# Fitting an antibody to the loop and helices of a glutathione binding-like protein

A proline, with a ring that offers a small nonpolar surface, marks a loop on a glutathione binding-like protein from Chamaesiphon sp. VAR_48_metabat_403. That loop and the neighboring helices formed the site for an antibody Fv. All structures and effects described here came from a model's predictions of the interface, and none was measured.

Target: KLGDDGTLQDGYDLDRWMAFLTGDVHPAFCPFFMTARYSTDSSELTKQSIKEASYKLIDRVYQHLDRHLEGKDYVVGNRRTIADAYAFAMIRWGNSLPTGLVNYPNLDRFYHHWREDEGVKRAMEQQQIH

Starting antibody: VH: QVQLQESGPGLVAPSQSLSITCTVSGFSSEQVVDNWVRQPPGKGLEWLGMIAEKGITFYNSALKSRLSISKDNSKSQVFLKMNSLHTDDTARYYCARLAPPNKQYWGQGTTLTVSS VL: DIVLTQSPASLSASVGETVTITCRASGNVDLNLAWYQQKQGKSPQLLVYYTSSLQDGVPSRFSGSGSGTQYSLKINSLQPDDFGSYYCQHIFITSTTFGGGTKLEIK

In silico complex, binder last:
Amino acid sequence: KLGDDGTLQDGYDLDRWMAFLTGDVHPAFCPFFMTARYSTDSSELTKQSIKEASYKLIDRVYQHLDRHLEGKDYVVGNRRTIADAYAFAMIRWGNSLPTGLVNYPNLDRFYHHWREDEGVKRAMEQQQIH
Amino acid sequence: QVQLQESGPGLVAPSQSLSITCTVSGFSSEQVVDNWVRQPPGKGLEWLGMIAEKGITFYNSALKSRLSISKDNSKSQVFLKMNSLHTDDTARYYCARLAPPNKQYWGQGTTLTVSS
Amino acid sequence: DIVLTQSPASLSASVGETVTITCRASGNVDLNLAWYQQKQGKSPQLLVYYTSSLQDGVPSRFSGSGSGTQYSLKINSLQPDDFGSYYCQHIFITSTTFGGGTKLEIK
């Protein structure tokens, strides 16, 4: 089970990190993947401009997550939660950036740590969105 | 052991073109970003541009019109071409490979002199 | 484009002293600031990335700090091997920029 362990602090941390992942990280990638949604103009110039702006949004949330994961294998506490599977999916999207995860060493480490996990692989099937 | 080695012409006349090759050995291909950086004698470092594993390039905006970076993954080589050389382009030219997690590899650099 | 201004341009110090080198950015670089050391005749070597994270193998007497547009590299208790040039660098997904450098010389 990927929920919290029942303590108030772990429950709060899980809610906070899930909110960050769903409310900040996921939306930062939307203009990158779904560029047309962010303009009434379908020209390539406008699409490229929106995509370039997305790099700054992504960098800010990725640096925040990267610093959090320094020295850690788990998003919350020292145990597996649903935040790890969701973080993995959001970090996997970084492989679509021009430079991948080169600028985010802890995200890269986290990605490689979790990519072979059977629970994460199954959760990815449920979370196959941009 | 990972090694990067630049090789180039050494001496080139003004208005001609520069071609420098960076050969990478001892490294498996992964998500990498290869950079070109130059350093004029007695001066600081200047980033020229980069190429990502999938071939996407970015350039120093001041030099972009004269630069081309490409690569041949089958030979583990990265190429820098610079057109319309002037004496100000005299410098030591480095290639540097960035790889996750936060690994950096630099060549020793090769000197280019642009002189009539 | 971001411009990085380092100060001082050169600095003389004795072994055992503590020195601080600064880097000012023309706009907010959001902690994406690295520091490099380059010894005479050698290639640059990364010391600090993301403002304050030490590269593996770098002694803890090196430390980076800063935010926004103002960043510093501090070297405690200088060793003979620390003399050389130092560069700050702004790193971004599509570009990078180096500062003008600071030459640290033995007194």

Numbering is sequential along each chain, not by an antibody scheme. Antibody residues are marked VH or VL, and all others belong to the target.

At the start, VH covered the loop around that proline, P98, and reached P105 with CDR-H3. VL lay mainly against the helical stretch from Y55 to R67. Each variant was compared with its parent, the best design up to that point.

## 1. VH F58L/P101M

Predicted binding was greatly reduced. In the parent, VH F58 in CDR-H2 rested on P98, and VH P101 in CDR-H3 met P105. The variant could not be placed reliably, so its contacts were unknown. Losing an aromatic face or a proline's backbone restraint might have mattered, but the pair could not separate these possibilities.

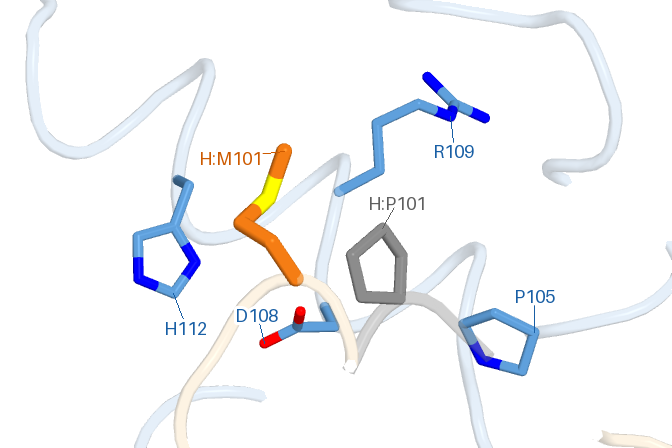
VH P101M near P105, D108, R109 and H112, with the old side chain gray, the new one orange and target residues blue. Dashes in these pictures mark polar contacts in a single prediction; the description keeps to bonds found in a majority of the models.

## 2. VH A52L and VL F92Y

This pair was computed to be strongly unfavorable. VH A52 in CDR-H2 had only grazed P98, while VL F92 in CDR-L3 lay against Y55, K56 and D59. Both substitutions added bulk, and tyrosine also brought a polar hydroxyl. Crowding was plausible, but no dependable arrangement emerged to test that idea.

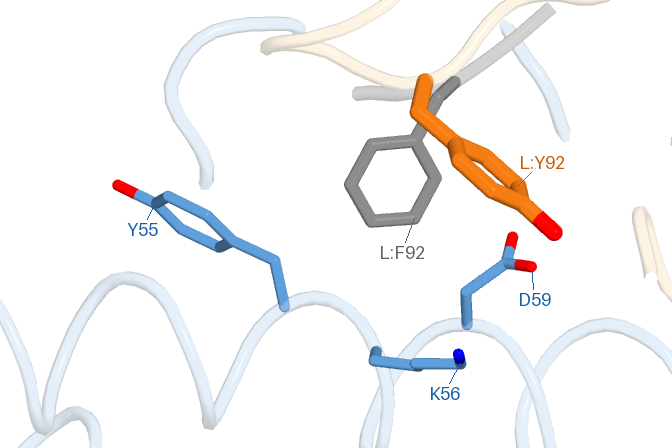
VL F92Y laid onto the parent's pose, beside Y55, K56 and D59.

## 3. VL Y49L

Leucine at this framework position reduced predicted binding. Both the old and new side chains just brushed P105, so the contacts did not explain the loss. The tyrosine may have helped support nearby antibody loops.

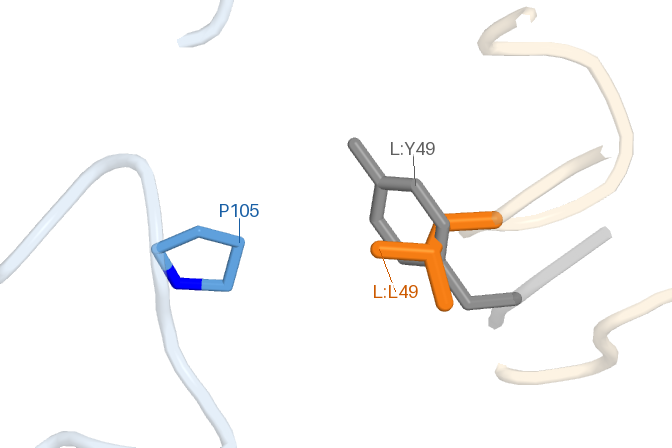
VL Y49L beside P105.

## 4. VL Y50F

Removing this CDR-L2 hydroxyl was computed to be unfavorable. Phenylalanine packed against Q63 and R67 just as tyrosine had, and no lost hydrogen bond accounted for the difference. Those polar neighbors may simply have suited a ring with a polar tip.

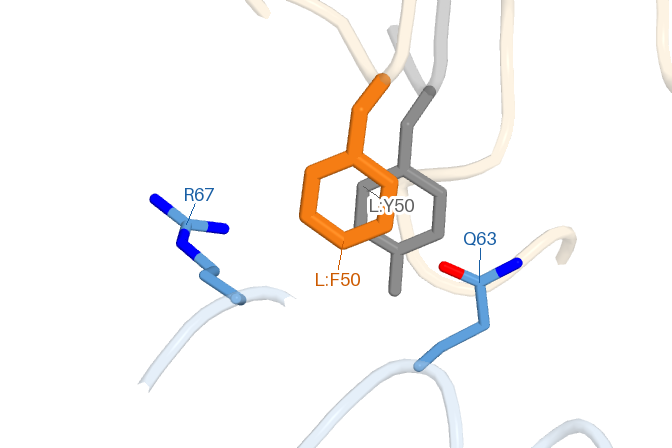
VL Y50F against Q63 and R67.

## 5. VH Q31S

Predicted binding was essentially unchanged. VH Q31 in CDR-H1 had skimmed N95, T99, G100 and V102, whereas the shorter serine reached only V102. Such glancing contacts apparently contributed little, and the parent was kept.

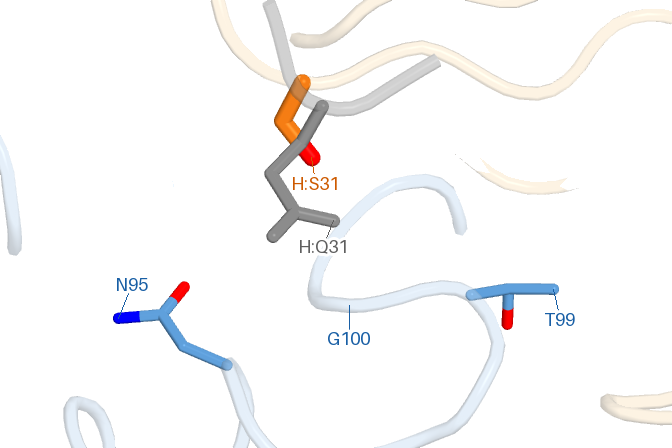
VH Q31S near N95, T99 and G100.

## 6. VH F58H and VL Y50F

Together, these substitutions sharply reduced predicted binding, and the model found no convincing placement. VL Y50F, beside Q63 and R67, had been less damaging alone. That suggested an added cost from putting a more polar ring at VH 58, against P98, although histidine was never tried by itself.

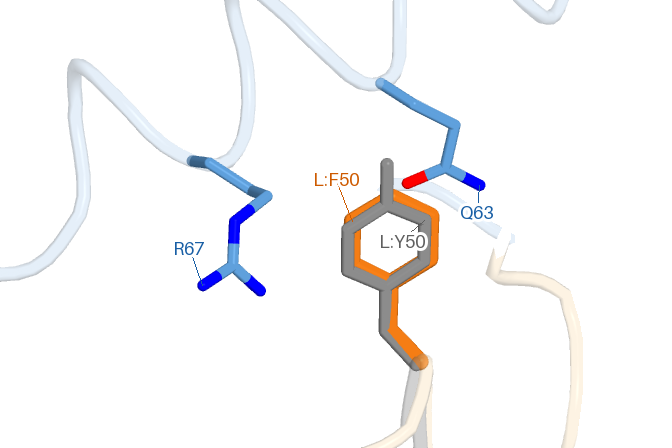
VL Y50F laid onto the parent's pose, with Q63 and R67.

## 7. VL D30W/S53I

The combination was computed to be unfavorable. VL D30 in CDR-L1 had formed a salt bridge with R60, which tryptophan traded for a faint touch on Q63. Nearby, VL N32 lost its hydrogen bonds to D59 and Q63. At VL 53 in CDR-L2, either residue only grazed E70. Disruption of the CDR-L1 polar contacts was a reasonable explanation, though neither substitution was isolated.

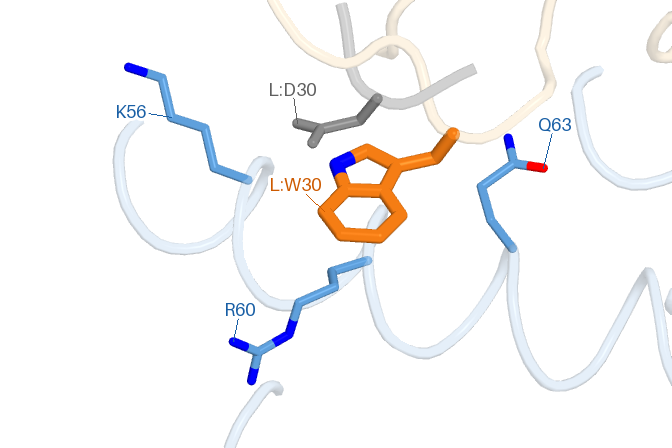
VL D30W near K56, R60 and Q63.

## 8. VH M50Y/P101M

Predicted binding fell steeply, leaving no trustworthy view of the new contacts. In the parent, VH M50 in CDR-H2 had packed against T99, and VH P101 against P105. A rigid tyrosine might have fitted poorly where methionine could bend. VH P101M had also appeared in variant 1, which raised suspicion without establishing its role.

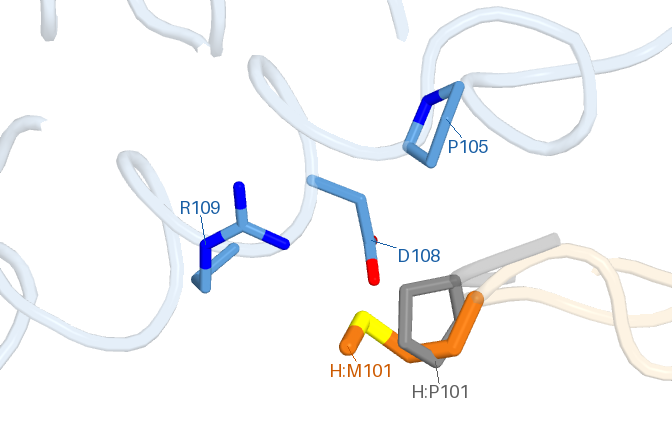
VH P101M near P105, D108 and R109.

## 9. VH P100A

Alanine at this CDR-H3 position improved predicted binding. The proline had packed against V102 and D108, while alanine made only light contact with V102 and P105. Elsewhere, VH A52 settled onto T99 and VH P101 onto N103. VH N102 left P105, and VL D30 moved close to the similarly charged D59.

Because the substituted residue itself touched less, the benefit probably came from letting the antibody reseat on the target loop. This variant became the parent.

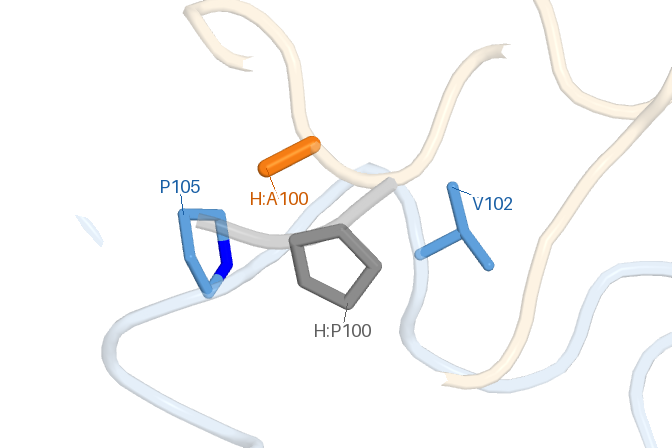
VH P100A with V102 and P105, the old antibody laid onto the new pose.

## 10. VL V29I/T96Y

This pair was computed to be favorable. VL T96 in CDR-L3 had made no consistent target contact, but the longer tyrosine reached N103 and hydrogen-bonded to it. VL 29 in CDR-L1 had no persistent contact as either valine or isoleucine. VL N28 also gained a backbone hydrogen bond with K56, while VH L98 lost its packing against V102.

The tyrosine's bond was the most visible change, but isoleucine could have helped by adjusting CDR-L1 from within. Neither could be credited alone, and both were carried forward.

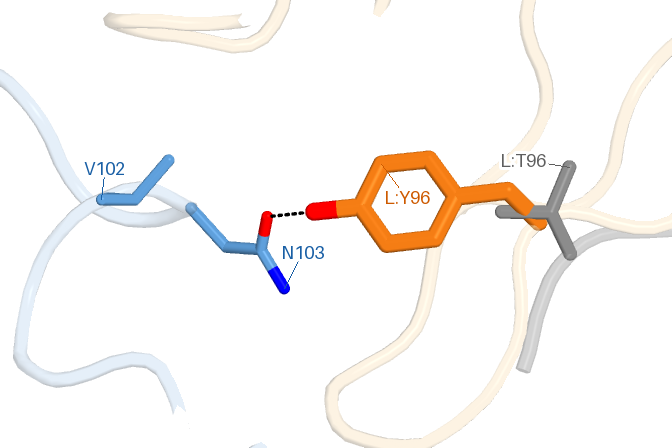
VL T96Y beside V102 and N103.

## 11. VH Q31N

Shortening this amide left predicted binding about the same. In the current parent, VH Q31 hydrogen-bonded to the backbone of L101. Asparagine bonded to the backbone of T99 instead, and both packed against V102. The loop seemed to offer a partner for either length, and glutamine stayed.

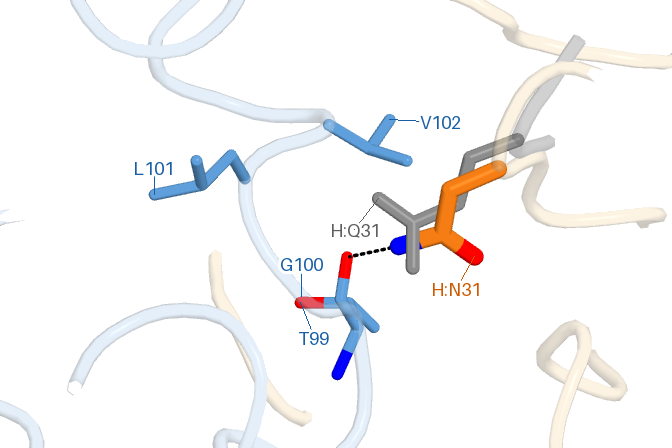
VH Q31N alongside T99, G100, L101 and V102.

## 12. VH V32Y and VL L31Y

These tyrosines were computed to be roughly neutral. VH 32 in CDR-H1 still only skimmed V102, and VL 31 in CDR-L1 still had no regular target partner. VH Q31 gained packing on L101 and a hydrogen bond to D108, without a net benefit. The added rings found little to grip and were not retained.

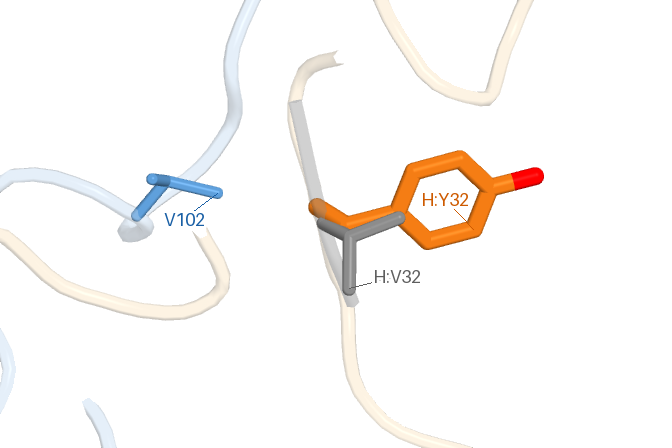
VH V32Y near V102.

## 13. VL N32D/Y96F

Predicted binding was effectively unchanged. Aspartate at VL 32 kept the hydrogen bond to Q63, but replaced the one to D59 with a close approach of negative charges. Phenylalanine at VL 96, lacking a hydroxyl, lost the bond to N103. Neither lost bond therefore appeared essential, although the paired substitutions could have masked each other's effects. The parent remained in place.

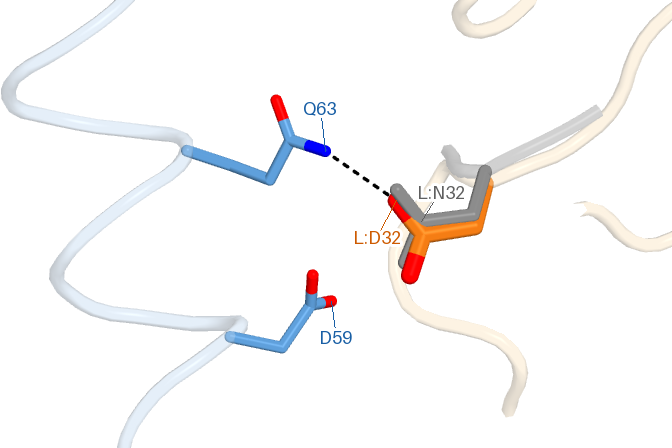
VL N32D beside D59 and Q63.

## 14. VL N28S

Serine at this CDR-L1 position made no appreciable difference to predicted binding and was not adopted. The backbone hydrogen bond with K56 survived, as expected for an interaction that did not rely on the asparagine side chain.

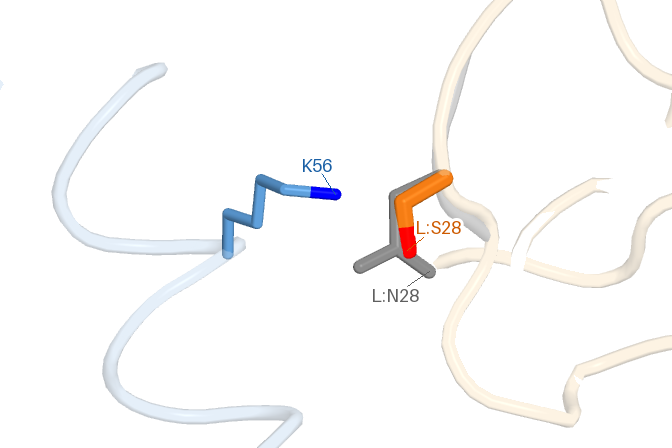
VL N28S near K56.

## 15. VL Y96Q

This substitution was computed to be about neutral. Glutamine kept no stable target contact, so the bond to N103 disappeared, as did the backbone bond between VL N28 and K56. Along with variant 13, this argued that the tyrosine's hydrogen bond was dispensable and left the gain in variant 10 unexplained. VL Y96 was retained.

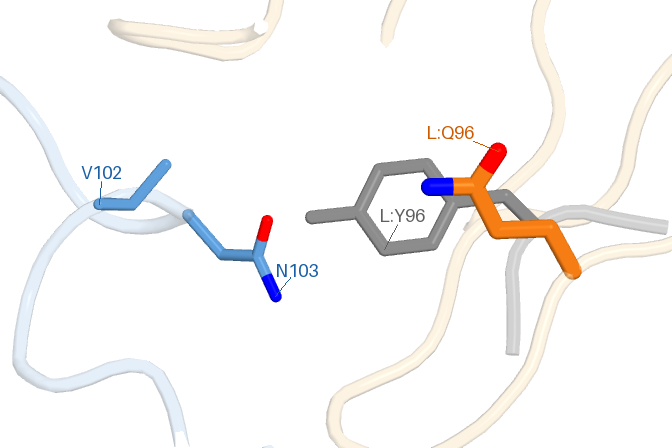
VL Y96Q near V102 and N103.

## 16. VH F58L

Predicted binding held steady, and the parent was kept. Leucine packed against P98 as phenylalanine had, while VL Y96 gained packing on T99 and VH A52 lost it. A nonaromatic hydrophobe thus seemed sufficient here. That cast further suspicion on VH P101M in variant 1, although the parent had changed since then.

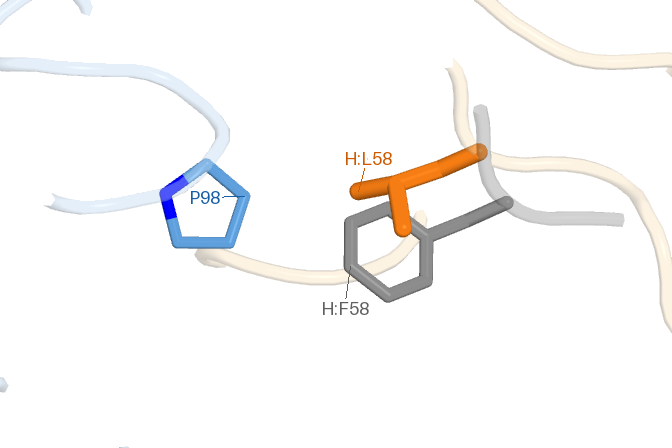
VH F58L against P98.

## The final design and the target's preferences

The best design was variant 10, carrying VH P100A and VL V29I/T96Y. Its predicted binding was greatly improved over the start, though the modelled interface was only moderately confident.

Final antibody: VH: QVQLQESGPGLVAPSQSLSITCTVSGFSSEQVVDNWVRQPPGKGLEWLGMIAEKGITFYNSALKSRLSISKDNSKSQVFLKMNSLHTDDTARYYCARLAAPNKQYWGQGTTLTVSS VL: DIVLTQSPASLSASVGETVTITCRASGNIDLNLAWYQQKQGKSPQLLVYYTSSLQDGVPSRFSGSGSGTQYSLKINSLQPDDFGSYYCQHIFITSYTFGGGTKLEIK

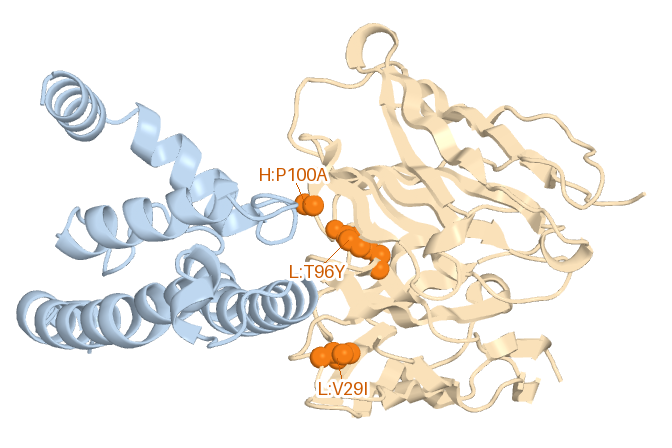
The final complex, with the target pale blue, the antibody pale orange and side chains that differ from the start as orange spheres.

On the target loop, the predictions favored nonpolar cover: VH I56 and a phenylalanine or leucine at VH 58 over P98, with VH V33, M50 and A52 around T99. Near P105, they favored alanine over proline at VH 100, followed by a retained VH P101.

On the helix, the favored design placed hydrophobic VL F92 and I93 against Y55, with polar residues farther along. VL D30 paired with K56 in the final model, an asparagine or aspartate at VL 32 bonded to Q63, and VL Y50 was preferred to phenylalanine beside Q63 and R67. VH 31, VL 28 and VL 96 tolerated alternatives.

The clearest substitutions to avoid were VL Y49L and Y50F. Evidence from pairs also argued for caution with VH P101M, histidine at VH 58, bulkier residues at VH 50, VH 52 or VL 92, and a large hydrophobe in place of VL D30.